# Substitutions in an antibody Fv against an ACT domain-containing protein

## The starting design

The starting design was an antibody Fv modelled against helices and neighbouring loops of an ACT domain-containing protein from Rhodospirillales.

Target sequence: MSRTALISILCEDRIGLIAAVTGRLYDLGINLGDTTFAVLGGAAEFTTLAELPDHQSLGGVEAELSDLPALEGAKISVAPFSYRAQHDDTARITHRIEIEGEDSPGLVARLSEVFVGFGANIVRLNSERVGGASGARYVTRIAAWIPPEKAKACLATVANTAGELRLTCKTQAV

Starting Fv: VH: EVTLKESGPALVKPTQTLTLTCTFSGFSLETDLLSMGWIRQPPGKALEWLANILLDDIKFYNPSLKNRLTISKDTSKNQVVLTMTNMDPVDTATYYCARLGSRRGMVWGQGTMVTVSS VL: DIQMTQSPSSLSASVGDRVTITCLASEDIYLELAWYQQKPGKAPKLLIYAADKLESGVPSRFSGSGSGTDYTLTISSLQPEDFATYYCQQLRSRLLTFGGGTKVEIK

Every structure and outcome here came from computer prediction rather than from experiment. H: and L: mark the binder's heavy and light chains, target residues have no prefix, and numbering is sequential along each chain.

In the heavy chain, CDR-H2 lay against the stretch from His55 to Ser57, while the CDR-H3 backbone hydrogen-bonded to Asp67. The light chain covered Gly16, Ala19, Ala20 and Pro69. It also supplied salt bridges, from L:Glu32 to Arg24, L:Lys53 to Glu72, and L:Arg94 to Glu64 and Asp67. Each trial modified the incumbent, the best design up to that point.

## Trial 1: H:L54I, H:D56E, H:G101K

H:Asp56 hydrogen-bonded to Gln56 and Ser57, whereas H:Leu54 only grazed Leu28 and Glu64, and H:Gly101 brushed Asp67. Following these substitutions, predicted binding was greatly reduced, and the starting design stayed.

The variant could not be placed reliably, so its contacts were unknown. The longer glutamate may have overshot its partners, or lysine may have lacked room where glycine had been.

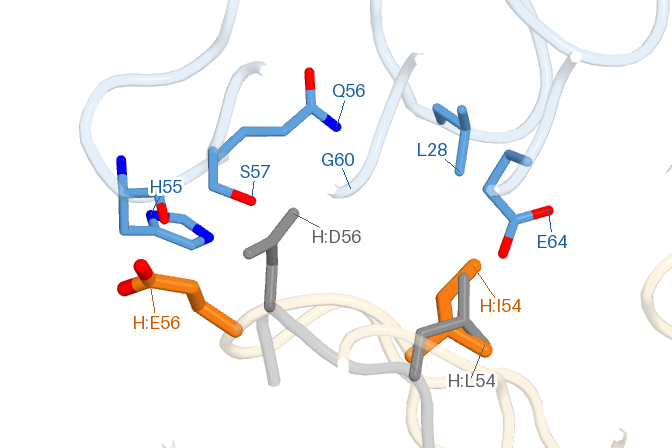
H:D56E and H:L54I near Gln56, Ser57 and Glu64, with old side chains in gray, new ones in orange and target residues in blue. Throughout, dashed lines are the polar contacts of just the one model drawn; the text counts only contacts that most of the models share.

## Trial 2: H:I58F, H:S102T, H:G105A

H:Ile58 rested against His55, H:Ser102 bonded to Asp67 through its backbone, and H:Gly105 had no consistent partner. The modelled complex held together far less tightly than the incumbent's.

No dependable binding geometry emerged to explain this. All three substitutions added bulk, but none could be singled out.

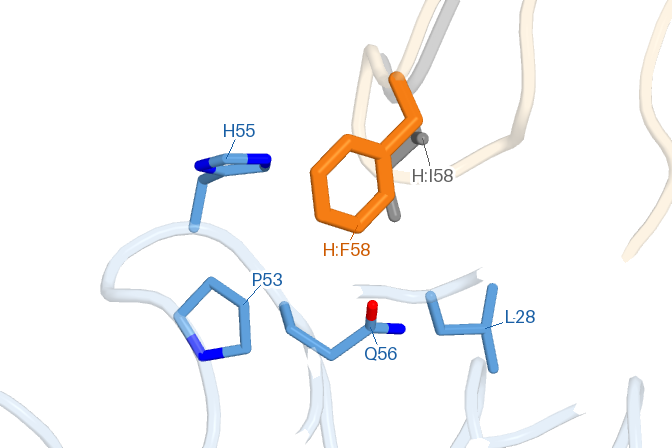
H:I58F beside Leu28, Pro53 and His55.

## Trial 3: H:L54M, H:D56N, H:R103L

H:Leu54 skimmed Leu28 and Glu64, and H:Asp56 held Gln56 and Ser57. H:Arg103 lay along Asp67 and Leu68, hydrogen-bonding to Asp67 and the Ser66 backbone. Predicted affinity went down sharply.

The variant's position was uncertain. Leucine's side chain cannot donate a hydrogen bond, so losing the Ser66 link was one plausible cause.

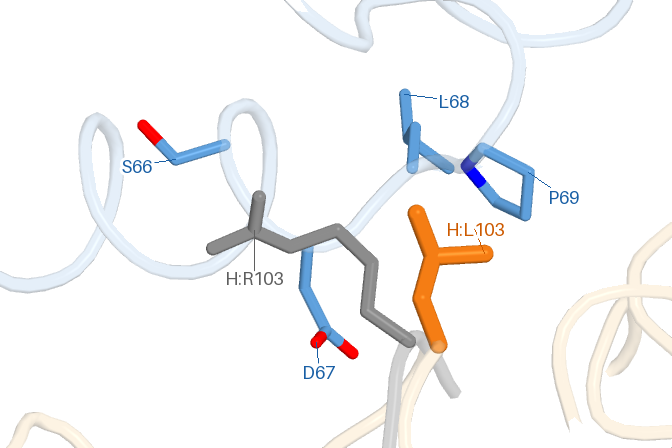
H:R103L overlaid on the incumbent's pose, near Ser66, Asp67 and Leu68.

## Trial 4: H:L54N, H:D56Y, H:R103N

The same residues changed: H:Leu54 near Glu64, H:Asp56 on Gln56 and Ser57, and H:Arg103 along Ser66 to Leu68. The variant's computed grip loosened greatly.

Its contacts could not be assigned. Tyrosine may have crowded the Gln56 loop, and asparagine may have lacked arginine's reach.

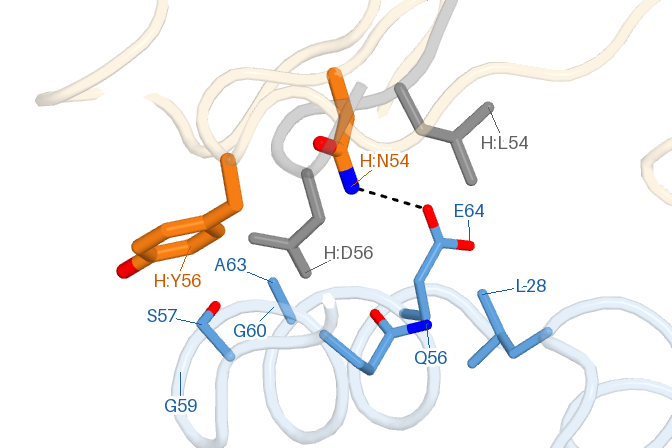
H:D56Y and H:L54N near Gln56, Ser57, Gly60 and Glu64.

## Trial 5: H:D56N, H:S102N, L:Y30I

H:Asp56 bonded to Gln56 and Ser57, the H:Ser102 backbone bonded to Asp67, and L:Tyr30 covered Gly16, Ala19 and Ala20. The substitutions left the Fv a stronger predicted binder, and all three were carried forward.

H:Asn56 kept the hydrogen bonds and now touched Gly60, while nearby H:Ile58 gained contact with Gln56. H:Asn102 and L:Ile30 preserved their predecessors' contacts. A neutral amide and a compact hydrophobe may have fitted these uncharged patches more snugly. The credit could not be divided, however, and H:D56N had also been part of the loss in trial 3.

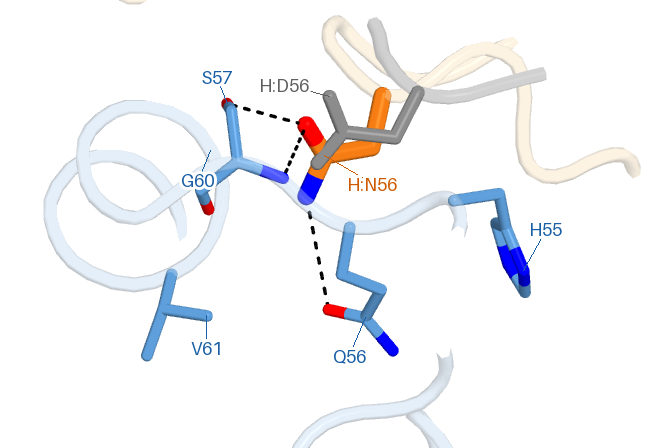
H:D56N with Gln56, Ser57 and Gly60.

## Trial 6: H:I58F, L:I30Y, L:R94Q

In the new incumbent, H:Ile58 touched Leu28 and Gln56, and L:Ile30 covered Gly16, Ala19 and Ala20. L:Arg94 paired with Glu64 and Asp67 but sat near the positive Arg24. Following the substitutions, modelled binding was much reduced.

No trustworthy arrangement was found. Tyrosine at L:30 had been accommodated in the starting design, so the difficulty may have lain in the combination.

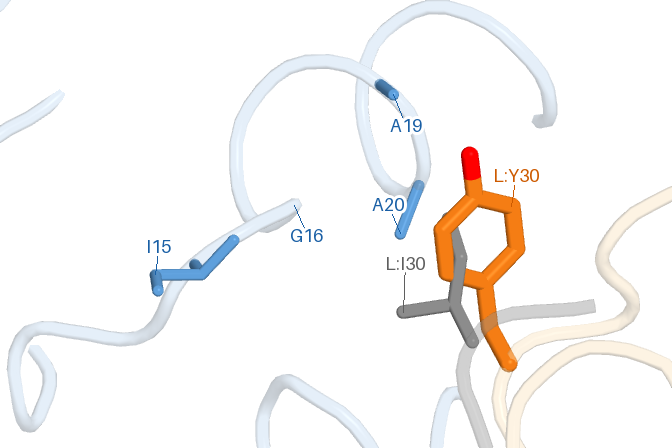
L:I30Y beside Gly16, Ala19 and Ala20.

## Trial 7: L:I30Y, L:K53H, L:R94Q

L:Ile30 lay on the patch around Ala19, L:Lys53 paired with Glu72, and L:Arg94 with Glu64 and Asp67. The variant was predicted to bind far less tightly than the incumbent.

Its placement remained unresolved. Removing two positive charges together may have weakened attraction to the target's acidic residues.

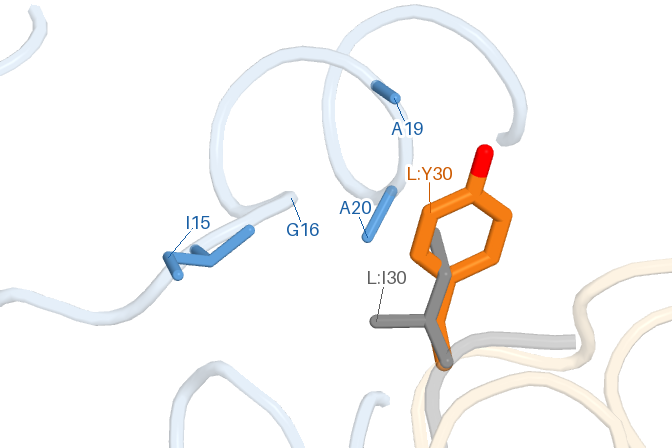
L:I30Y with Ile15, Gly16, Ala19 and Ala20.

## Trial 8: H:R103Q, L:R92Y, L:S93T

H:Arg103 bonded to Ser66 and Asp67 and stretched across Leu68, Pro69 and Glu72. L:Arg92 bonded to the Ala19 backbone, and L:Ser93 just reached Asp27. Predicted affinity fell steeply.

There was no reliable complex to inspect. Both arginines had engaged the target's backbone, so replacing them may have released two separate anchors.

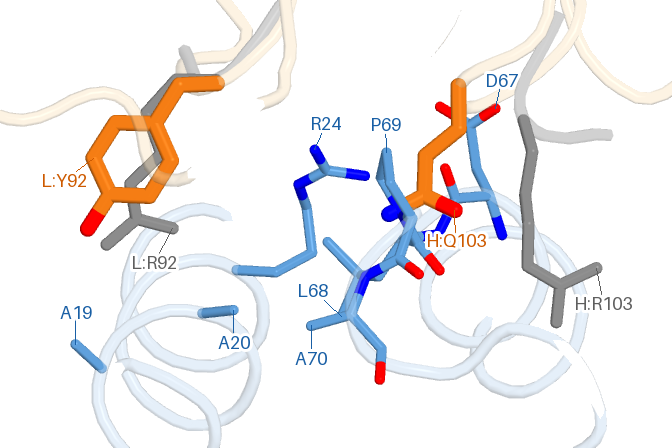
H:R103Q and L:R92Y overlaid on the incumbent's pose, near Ala19, Arg24, Asp67 and Pro69.

## Trial 9: H:L54K, H:R103Y, L:L91F

H:Leu54 leaned on Glu64, H:Arg103 followed the surface from Ser66 to Glu72, and the L:Leu91 backbone bonded to Arg24. The modelled grip slackened considerably.

The new contacts were indeterminate. Lysine could in principle have paired with Glu64, but two rigid aromatic rings may have been hard to accommodate.

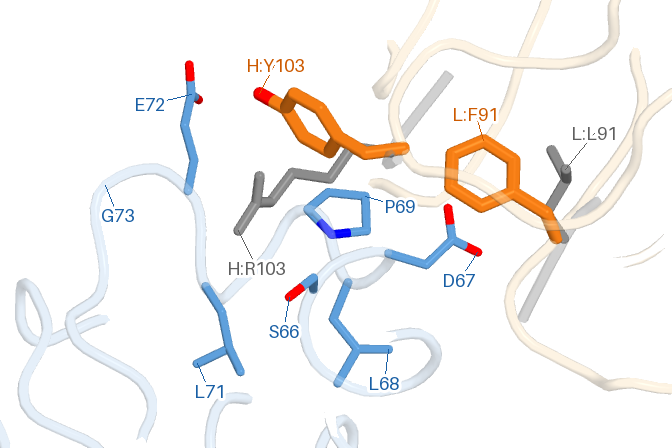
H:R103Y and L:L91F overlaid on the incumbent's pose, near Asp67, Pro69 and Glu72.

## Trial 10: H:N56R, H:R103N, L:R92I

H:Asn56, H:Arg103 and L:Arg92 hydrogen-bonded to the target's backbone at Ser57, Ser66 and Ala19, respectively. Replacing them left a far weaker predicted binder.

No clear binding mode appeared. All three links may have suffered, since arginine is much longer than asparagine and isoleucine has no side-chain donor.

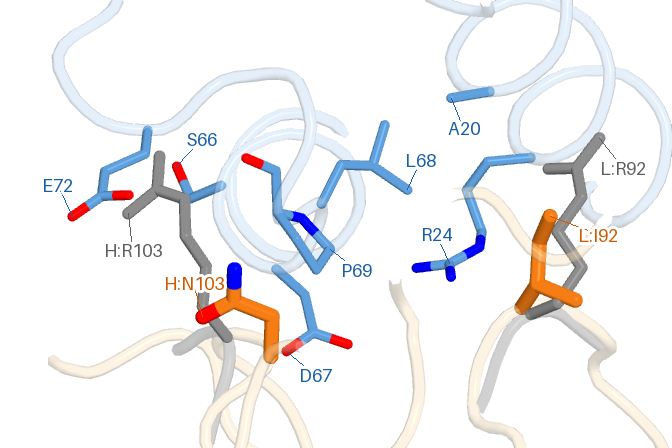
H:R103N and L:R92I overlaid on the incumbent's pose, near Ala20, Arg24, Ser66 and Asp67.

## Trial 11: H:L33F, H:L55N, H:N56Y

H:Leu33 sat against Ala63, H:Leu55 against Gly60, and H:Asn56 bonded to Gln56 and Ser57. Following the substitutions, computed binding was severely reduced.

The variant could not be positioned with confidence. Tyrosine at H:56 had now accompanied two losses, which suggested crowding without establishing it.

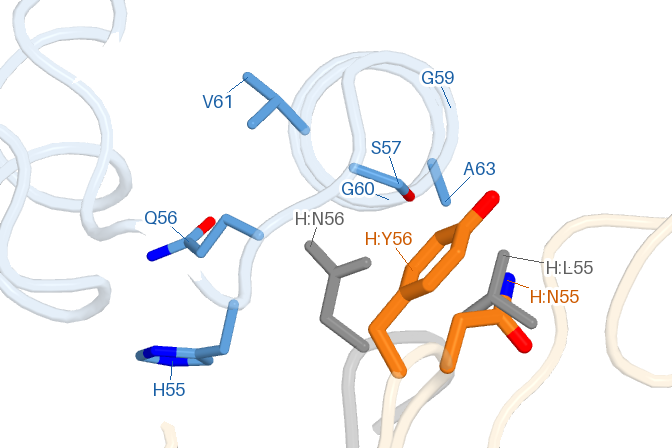
H:N56Y and H:L55N overlaid on the incumbent's pose, near Gln56, Ser57 and Gly60.

## Trial 12: H:I58F, H:M106Q, L:R94Q

H:Ile58 touched Leu28 and Gln56, while H:Met106 had no lasting target contact. L:Arg94 bridged to Glu64 and Asp67, close to Arg24. The modelled complex held together far more tightly, and this variant became the incumbent.

H:Phe58 lay against Leu28 and Gly29, L:Gln94 met Asp27, and H:Gln106 still had no regular partner. H:Asn56 gained a hydrogen bond to the Leu28 backbone, and H:Asn102 gained packing and another bond with Asp67. In exchange, H:Leu54 lost its packing with Glu64, H:Asn56 with Gly60, and H:Arg103 with Leu68.

Glutamine at L:94 may have eased repulsion from Arg24, while H:Arg104, though itself near Arg24, paired with Glu64 and Asp67. Yet H:I58F and L:R94Q had both appeared in earlier losses, and together in trial 6. That variant differed only in having L:Tyr30 and H:Met106, so the gain apparently depended on L:Ile30, H:Gln106 or both.

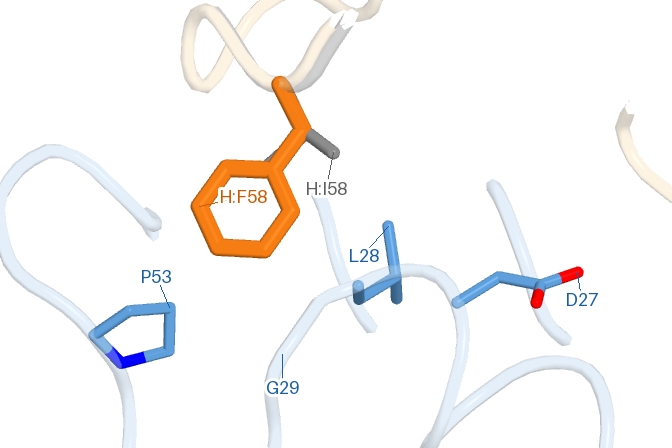
H:I58F near Asp27, Leu28 and Gly29, with the previous binder overlaid on the variant's pose.

## Trial 13: H:N56Q, H:R103I, L:I30W

H:Asn56 bonded to Leu28 and Gln56, H:Arg103 engaged Ser66, Asp67 and Glu72, and L:Ile30 covered Gly16, Ala19 and Ala20. Predicted affinity dropped far below the incumbent's.

H:Gln56 touched His55 and Gln56, trading both earlier bonds for one from its backbone to His55. H:Ile103 retained Asp67 and touched Pro69 but lost Ser66 and Glu72, while L:Trp30 covered the same patch as before. The lost hydrogen bonds may have outweighed a new one from L:Arg92 to Ala20 and the separation of H:Arg104 from Arg24.

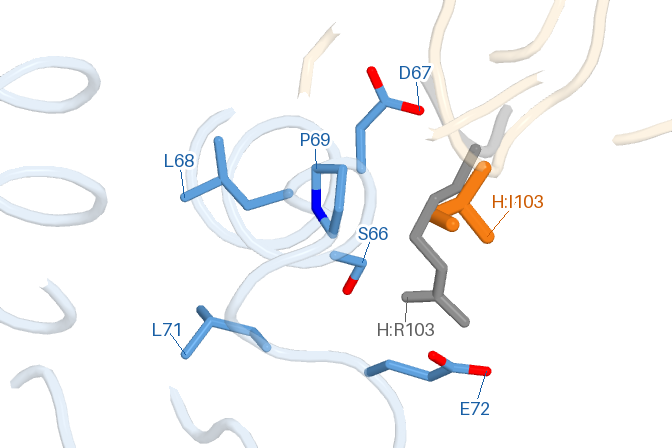
H:R103I with Ser66, Asp67, Pro69 and Glu72.

## Trial 14: H:L33Q, L:L31V, L:R92W

H:Leu33 no longer had a consistent partner, L:Leu31 touched Pro69, and L:Arg92 bonded to the Ala19 backbone. The predicted grip loosened greatly.

H:Gln33 gained a hydrogen bond to Glu64, and L:Val31 still reached Pro69. L:Trp92 lay over Ala19 and Ala20 without arginine's bond, and L:Ile30 lost contact with both alanines. The indole may have displaced its neighbour.

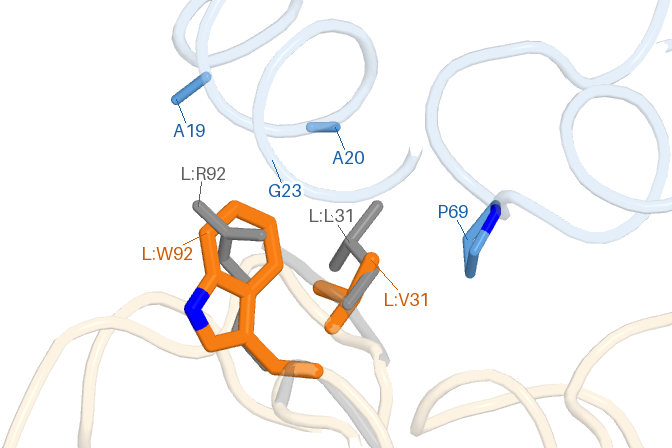
L:R92W and L:L31V near Ala19, Ala20 and Pro69.

## What the predictions favored

The best design came from trial 12 and was predicted to bind far more strongly than the start. It carried H:D56N, H:I58F, H:S102N, H:M106Q, L:Y30I and L:R94Q.

Final Fv: VH: EVTLKESGPALVKPTQTLTLTCTFSGFSLETDLLSMGWIRQPPGKALEWLANILLNDFKFYNPSLKNRLTISKDTSKNQVVLTMTNMDPVDTATYYCARLGNRRGQVWGQGTMVTVSS VL: DIQMTQSPSSLSASVGDRVTITCLASEDIILELAWYQQKPGKAPKLLIYAADKLESGVPSRFSGSGSGTDYTLTISSLQPEDFATYYCQQLRSQLLTFGGGTKVEIK

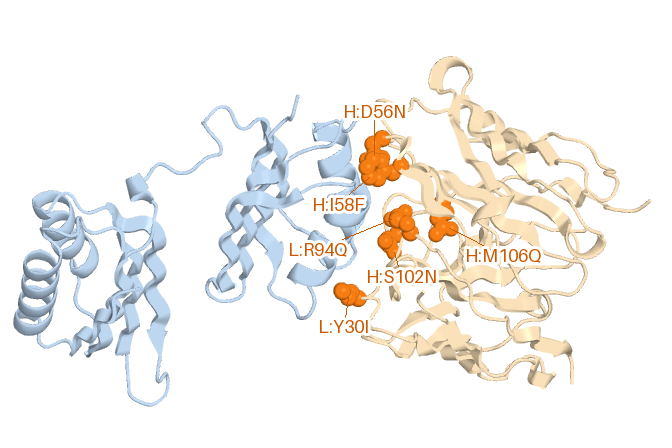
The whole final complex, with the target in pale blue, the binder in pale orange and side chains differing from the start as orange spheres.

Because substitutions always came in threes, preferences at single positions remained inferences. Around Glu64, Asp67 and Glu72, the predictions favored hydrogen-bond donors and positive charge: H:Asn102, H:Arg103, H:Arg104 and L:Lys53. Elsewhere they favored acidic L:Glu32 opposite Arg24, a short amide at H:56 between Leu28 and Gln56, and a long donor at L:92 reaching the Ala19 backbone.

Hydrophobic packing came from compact L:Ile30 on the glycine and alanine patch, L:Leu31 and L:Ala50 on Pro69, and H:Phe60 against Asp27. An aromatic ring at H:58 and a neutral amide at L:94 were favored only alongside L:Ile30 and H:Gln106.

The predictions disfavored every combination that replaced H:Arg103, L:Arg92 or H:Leu54, put a residue larger than asparagine at H:56, or exchanged L:Ile30 for a bulky aromatic.